Engineer: The target is a lipocalin from Paracoccaceae, with this sequence: MRIWLVALLLGACTLQPPGGRDPEVPIGATTRFEPARFAGTWVVRQGLAGQPVPGALQVSEVDPAGFTWRENGRDVPARITGTGRFTLGAGPGSRREVWVLWIDDGFRTAALGNPDGSLGLILDRQPAGGEDRIAAARAIMEFNGYDPAKLVDVTE

The starting design is a 67-residue minibinder: SDEEPREAILRLVRRLDEEFAREAAELLERISSKGAEAMYYVGQHALEHGQEERAREALLRFLEEQQ

Backbone model:
Amino acid sequence: MRIWLVALLLGACTLQPPGGRDPEVPIGATTRFEPARFAGTWVVRQGLAGQPVPGALQVSEVDPAGFTWRENGRDVPARITGTGRFTLGAGPGSRREVWVLWIDDGFRTAALGNPDGSLGLILDRQPAGGEDRIAAARAIMEFNGYDPAKLVDVTE
Amino acid sequence: SDEEPREAILRLVRRLDEEFAREAAELLERISSKGAEAMYYVGQHALEHGQEERAREALLRFLEEQQ
Repeated sequence: MRIWLVALLLGACTLQPPGGRDPEVPIGATTRFEPARFAGTWVVRQGLAGQPVPGALQVSEVDPAGFTWRENGRDVPARITGTGRFTLGAGPGSRREVWVLWIDDGFRTAALGNPDGSLGLILDRQPAGGEDRIAAARAIMEFNGYDPAKLVDVTE
Repeated sequence: SDEEPREAILRLVRRLDEEFAREAAELLERISSKGAEAMYYVGQHALEHGQEERAREALLRFLEEQQ
């Protein structure tokens, strides 16, 4: 696909990612994040190659300060730290930073990452379909320094 | 949504690089709507974060590679 080819060429010149992204590339969380609209079930469509990722996750108990993030049968507290930014985990030594880099206007597809590149996820409400939204999420991830060749479909 | 993605990108390119806008219009006629839509979202994201030069470079590189 043309976006895929463009993404590879852009990444090949500037990316040397130690995790999933080149830390020299700027990264930014979306300013359009609305926590209440993030609620519900998300299917993980793509994740970083070589990392275990859940097949799905659930967001519940949303308020301005945080929400509950459920994966693999475990509830994890999420604390909102800024627009489109939150941390997962109960204590300082176990917290993981998550930035919503992009989410479509209908809150059906989301691209998630973080500055150190330790997390990279593309989420959708459905297990299939939405190919144009998935392509947009991939382009956003690449623009934020992720290597698109490392963002792979989640196998069951 | 209702706006054709190629027209949206052309407006963005004119804002970023008016000298390139005519060439961009010719290139945009030859690409699919899906490719144009994704790059429009990249451009908007970059502008939202004050990354105008990176937005310009990404859009121009994308358009040139669609030839």

How does it sit?

Analyst: Binder helix 3 lies along a target helix running from D132 to N144, and also reaches the target's strand residues L101 and W102 and its loop from P26 to T31. Binder helix 4 meets the target's P26 and F143. All structures and effects on binding here come from computer prediction, not laboratory measurement.

Engineer: Binder H49 rests on the target's G28 and A29, hydrogen-bonding to the A29 backbone. True or false: H49→N is predicted to outperform the starting design.

Analyst: True, and it becomes the incumbent, our best design so far. N49 touches only G28, while binder H45 gains contact with the target's L101. Removing the ring may let the helix settle, though the contacts don't establish that.

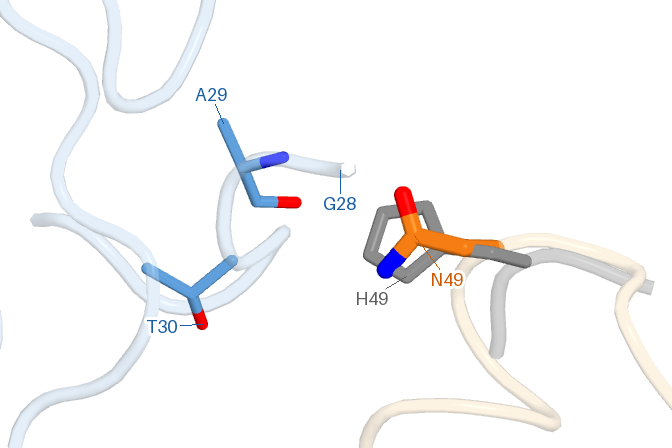
H49→N beside the target's G28, A29 and T30, with the old side chain gray, the new one orange and target residues blue. Throughout, dashed lines are the polar contacts of just the one model drawn; a bond that most other predictions lack is treated as absent in the text.

Engineer: Binder E37 sits near the target's like-charged D132, and Y41 lies against W102 and A136. Is weaker binding predicted for E37→Y/Y41→Q?

Analyst: No, better binding is predicted, and both swaps carry forward. Y37 covers D132, R133 and A136. Q41 keeps the old contacts and hydrogen-bonds to W102, and binder E48 adds a bond to the target's T30. Relieved repulsion and new contacts plausibly help, but neither swap can take the credit alone.

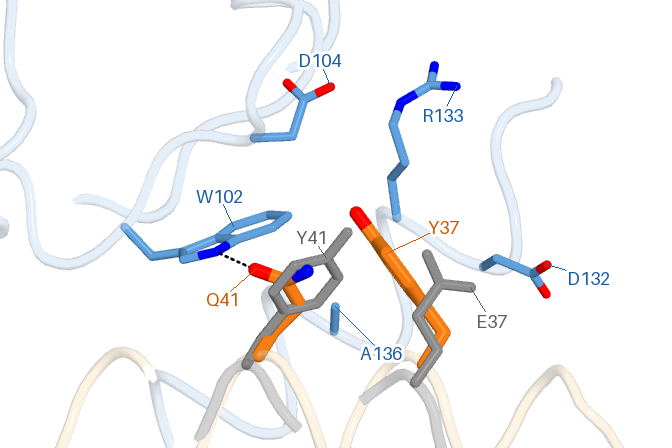
E37→Y/Y41→Q with the target's W102, D104, D132, R133 and A136.

Engineer: Binder A58, on helix 4, touches the target's F143. What is the impact of A58→K?

Analyst: Predicted binding is essentially unaffected, so the incumbent stays. K58 still touches F143, and binder E48 loses its T30 bond. Lysine's hydrocarbon stem can probably stand in for the methyl group.

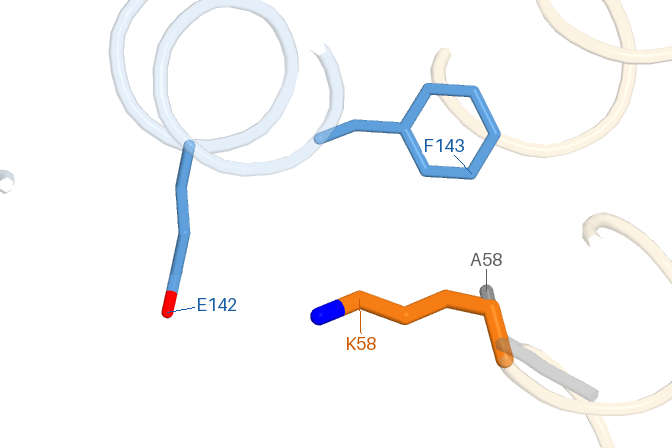
A58→K near the target's E142 and F143.

Engineer: Binder R54 lies against the target's P26 and F143 and hydrogen-bonds to the F143 backbone. Is R54→D expected to make the binder stickier?

Analyst: No, less sticky in the model. D54 still meets F143, which binder Q51 now touches too, but the P26 contact, the backbone bond and E48's T30 bond go. A carboxylate probably sits poorly beside an aromatic ring and a backbone carbonyl.

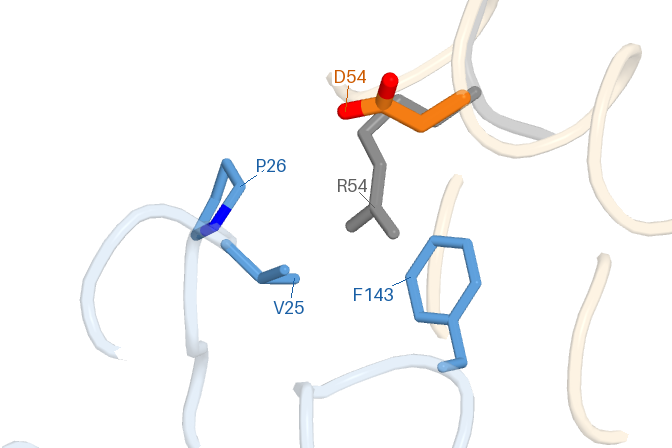
R54→D with the target's V25, P26 and F143.

Engineer: Binder Q41 hydrogen-bonds to the target's W102 and nestles against it and A136. Which way does modelled binding move with Q41→L?

Analyst: Downward, by prediction. L41 touches W102 without the bond and leaves A136. Binder Y37 loses A136 as well, and E48 loses T30. Leucine's forked end may fit this spot badly and disturb its neighbour.

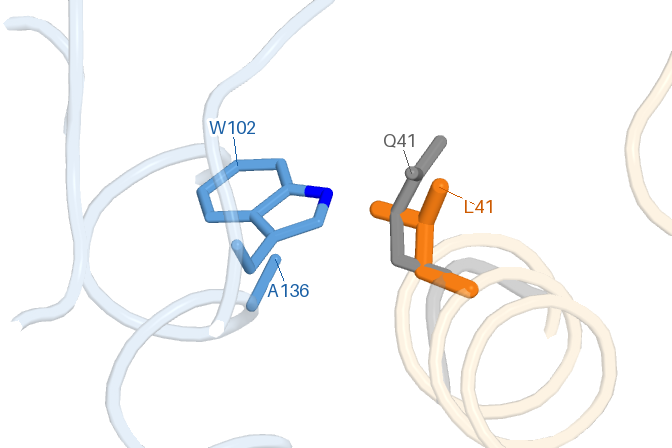
Q41→L beside the target's W102 and A136.

Engineer: Binder E48 hydrogen-bonds to the target's T30 and T31. Is predicted binding lower or higher after E48→D?

Analyst: Neither; the computed result is essentially the same. The shorter D48 only grazes T31. Those bonds may be worth little because water can satisfy the same groups.

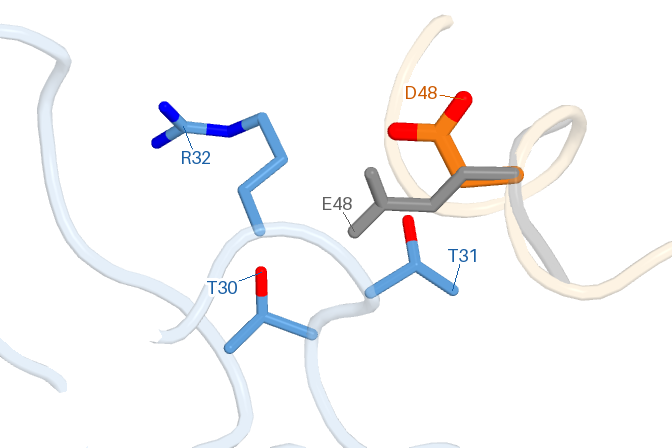
E48→D alongside the target's T30, T31 and R32.

Engineer: Binder A46 sits against the target's F143. True or false: the A46→Q mutant would beat the incumbent.

Analyst: False, it is predicted to do far worse. The model cannot place this mutant on the target with confidence, so there are no contacts to read. A long polar side chain may be hard to accommodate where a methyl group meets the ring.

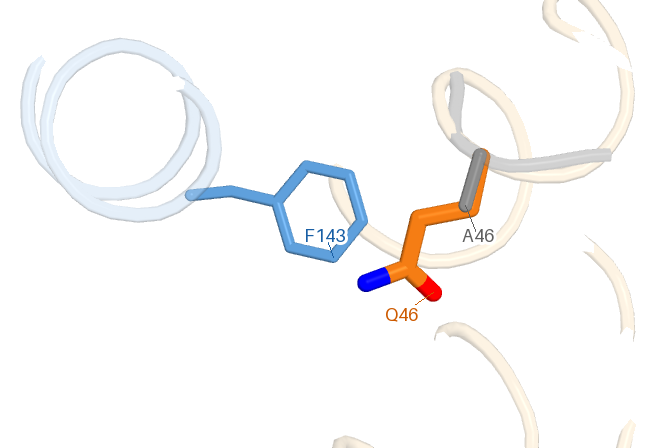
A46→Q laid onto the earlier design's pose, beside the target's F143.

Engineer: Binder A38 touches the target's A136. Should we expect A38→W to bind less well?

Analyst: No, comparable binding is expected. W38 spreads over A135, A136 and A139, but binder V42 loses I140 and E48 loses T30. The gains and losses may cancel.

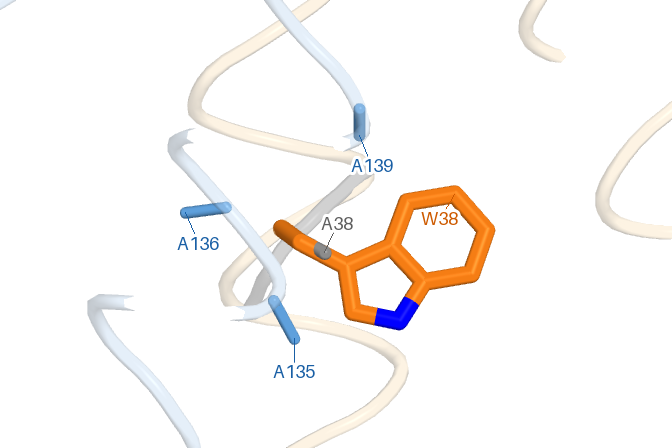
A38→W with the target's A135, A136 and A139.

Engineer: Back to binder E48 and its bonds to the target's T30 and T31. What does E48→N do to computed binding strength?

Analyst: It is predicted to be unaffected. N48 just brushes T31, as aspartate does, which suggests that neither the charge nor the reach of glutamate is essential.

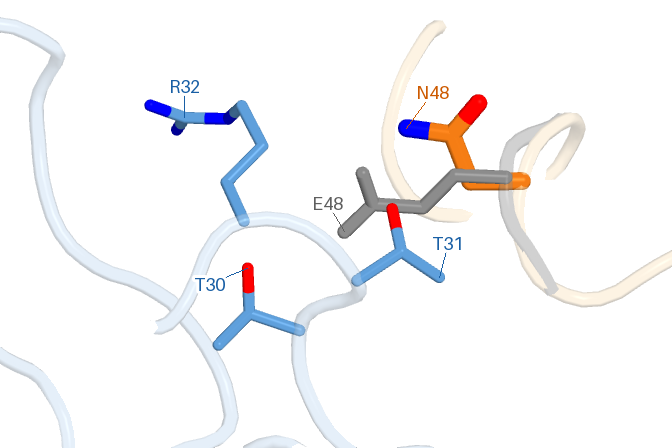
E48→N near the target's T30, T31 and R32.

Engineer: Is A46→L, replacing the methyl group that meets the target's F143, predicted to make the binder stickier?

Analyst: No, it is modelled as about equally sticky. L46 hardly reaches F143, and binder H45 and R54 lose their side-on contact with it, while E48 settles against the target's T31 and Q51 against P26. The interface seems to shift to make room.

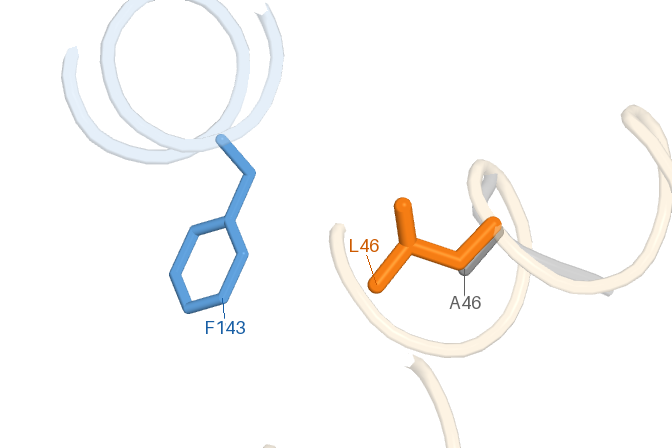
A46→L next to the target's F143.

Engineer: Binder A55, on helix 4, has no steady contact with the target. In which direction does A55→F take modelled binding?

Analyst: Upward, with a large predicted gain, and this mutant becomes the incumbent. Yet F55 only skims the target's F143, and binder Q51 moves against that ring. These contacts hardly explain so large a change; F55 may brace the binder's own helices around F143.

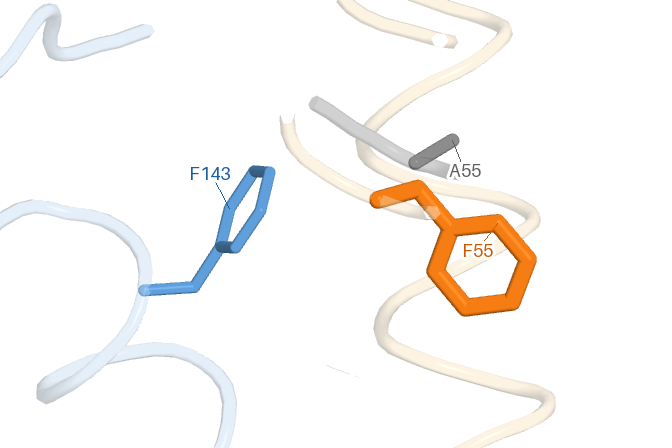
A55→F near the target's F143.

Engineer: Binder A38 touches the target's A136, and R54 holds P26 and F143, with a bond to the latter's backbone. Is computed binding lower or higher after A38→G/R54→W?

Analyst: Far lower, the model predicts. G38 scarcely meets A136, and W54 keeps only a contact with F143. Binder K34 leaves the target's D132 and A135, and E48 loses its bond to the T31 backbone. Glycine may loosen the helix and tryptophan may crowd the site, but their effects can't be separated.

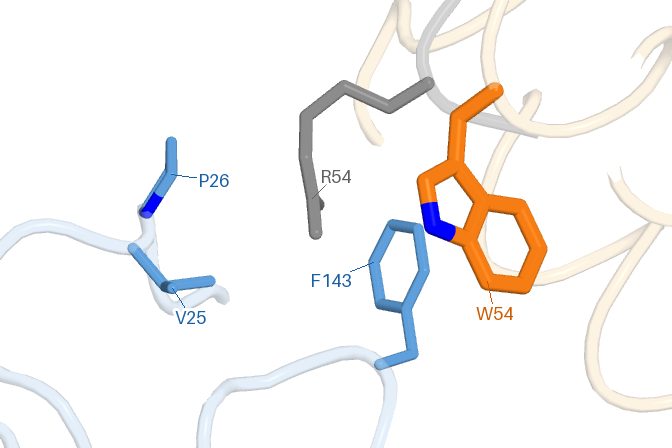
R54→W, one of the paired swaps, with the target's V25, P26 and F143.

Engineer: Binder V42 fits against the target's A139, I140 and F143. True or false: V42→K would outperform the incumbent.

Analyst: False, it is predicted to underperform. K42 retains A139 and F143 but loses I140. This patch is nonpolar, so a charged, flexible side chain is probably a poor substitute for compact valine.

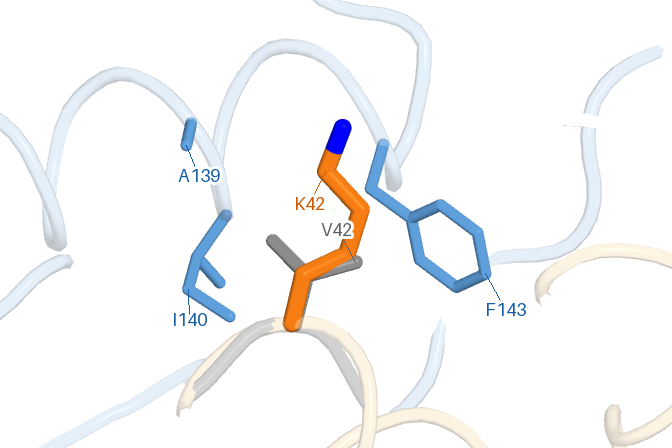
V42→K against the target's A139, I140 and F143.

Engineer: Binder A46 still touches the target's F143. With F55 now in place, is weaker binding predicted for A46→L?

Analyst: Yes, weaker binding is predicted this time. L46 contacts F143 and binder Q51 gains P26, but K34 loses D132 and A135, and V42 loses I140. F55 may take up the room that leucine needs. A swap that is neutral in one design can be costly in another.

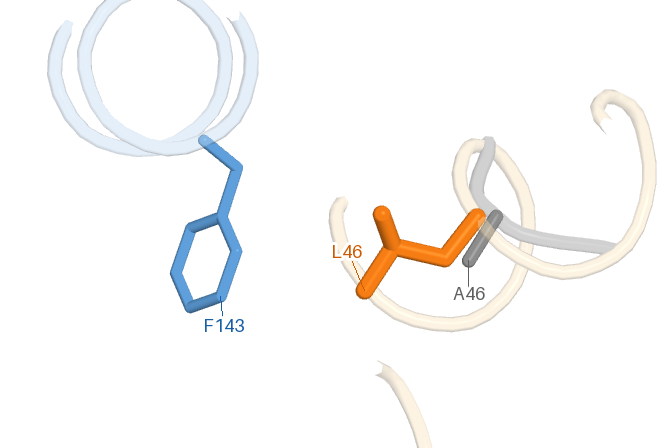
A46→L in the design carrying F55, beside the target's F143.

Engineer: Binder Q41 bonds to the target's W102 and touches A136, while N49 now only grazes G28 and A29. What is the impact of Q41→I/N49→L?

Analyst: Predicted strength is about unchanged. I41 has no hydrogen bond but contacts W102, A136 and I140, and L49 rests on G28. Unlike leucine at 41, isoleucine keeps A136, hinting that fit matters more than the bond, although the second swap could mask a cost.

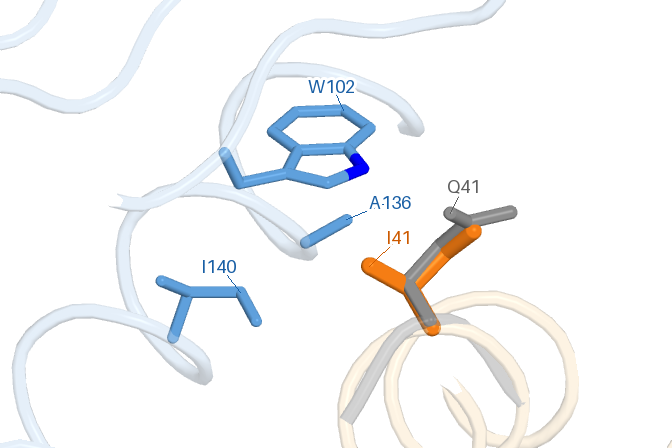
Q41→I, one of the paired swaps, with the target's W102, A136 and I140.

Engineer: Is R54→P, at the arginine that spans the target's P26 and F143, expected to make the binder stickier?

Analyst: No, about equally sticky in the prediction. P54 keeps F143 but neither P26 nor the backbone bond, and binder H45 gains the target's G28. Proline may be tolerated because this is near the start of helix 4. Aspartate's trouble therefore looks more like its charge than those lost contacts.

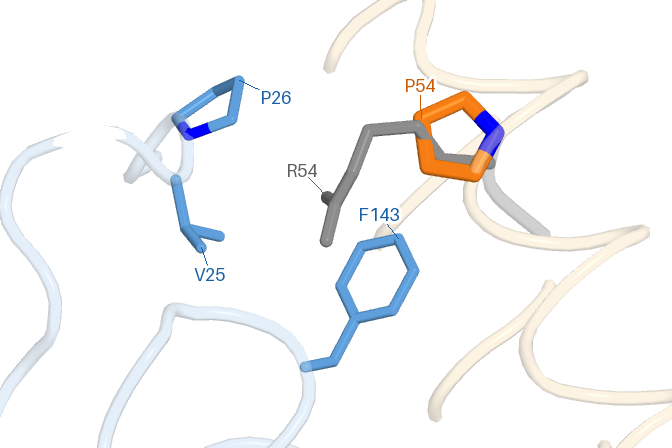
R54→P near the target's V25, P26 and F143.

Engineer: Binder N49 lightly touches the target's G28 and A29. Which way does predicted binding go with N49→E?

Analyst: Neither way, as computed. E49 rests on G28, binder H45 adds contact with the target's N144, and Q51 meets P26. Position 49 seems to be a permissive edge.

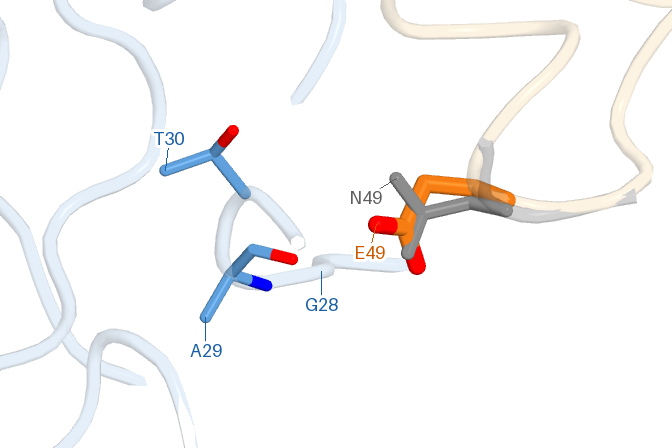
N49→E alongside the target's G28, A29 and T30.

Engineer: Binder H45 lies against the target's I140 and F143 and hydrogen-bonds to N144 and the L101 backbone. Is modelled binding lower or higher after H45→F?

Analyst: Neither; it is predicted to be essentially the same. F45 gives up those bonds but contacts G28, I140, F143 and N144, while binder E48 loses its T31 backbone bond. A ring that fills the space may make up for the missing polar contacts.

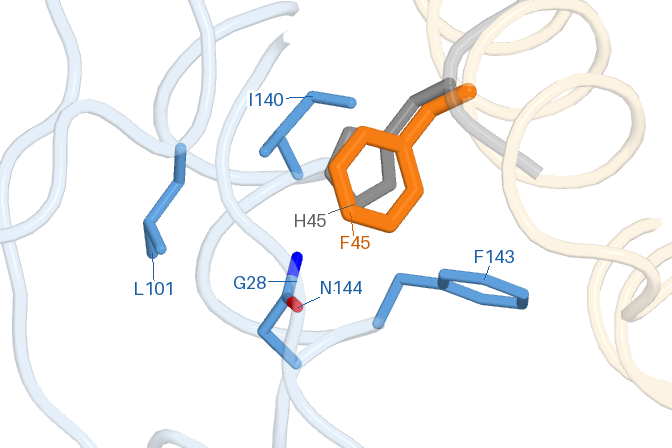
H45→F among the target's G28, L101, I140, F143 and N144.

Engineer: Take binder R54, with its hold on the target's P26 and F143. True or false: R54→L would beat the incumbent.

Analyst: False, the two are predicted to tie. L54 keeps contact with both residues without the backbone bond, suggesting that arginine's hydrocarbon portion does much of its work.

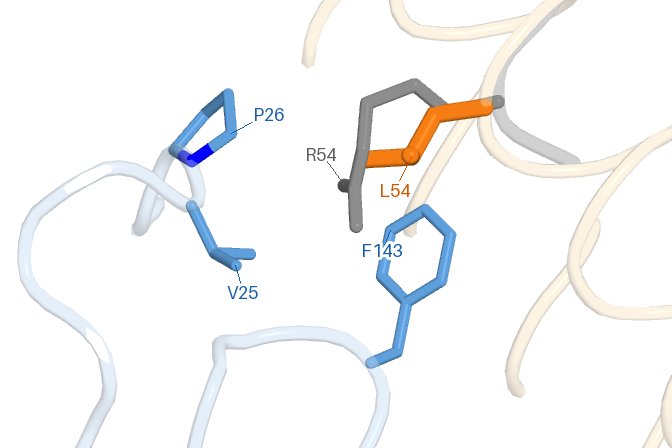
R54→L with the target's V25, P26 and F143.

Engineer: Which design is best overall?

Analyst: The one carrying E37→Y/Y41→Q/H49→N/A55→F, which has a confidently modelled interface and is predicted to bind far better than the start. Its sequence is: SDEEPREAILRLVRRLDEEFAREAAELLERISSKGAYAMYQVGQHALENGQEERFREALLRFLEEQQ

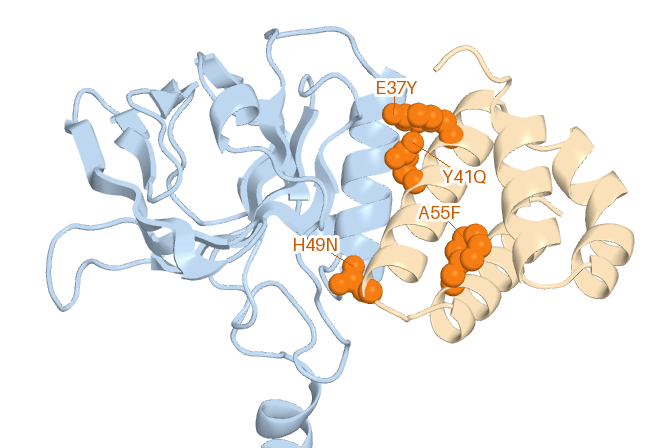
The whole final complex, with the target pale blue, the binder pale orange and side chains that differ from the start as orange spheres.

Engineer: What does this target want from a binder?

Analyst: The predictions favor a close, largely nonpolar fit around the target's A139, I140 and F143. On the binder, that means compact valine at 42, small alanine at 46 and a ring at 45, either histidine or phenylalanine. Phenylalanine at 55 brings a large predicted gain, perhaps by supporting that region. Position 54 accepts arginine, leucine or proline.

Further along, they favor tyrosine at binder 37, over the target's D132, R133 and A136, paired with glutamine at 41, against W102 and A136. Binder 48, 49 and 58 look tolerant, even though E48 forms a salt bridge with the target's R32 in the final model, and tryptophan at 38 offers no net advantage over alanine.

They disfavor lysine at 42, aspartate at 54, leucine at 41, glycine at 38 combined with tryptophan at 54, and larger side chains at 46: glutamine especially, and leucine once F55 is present.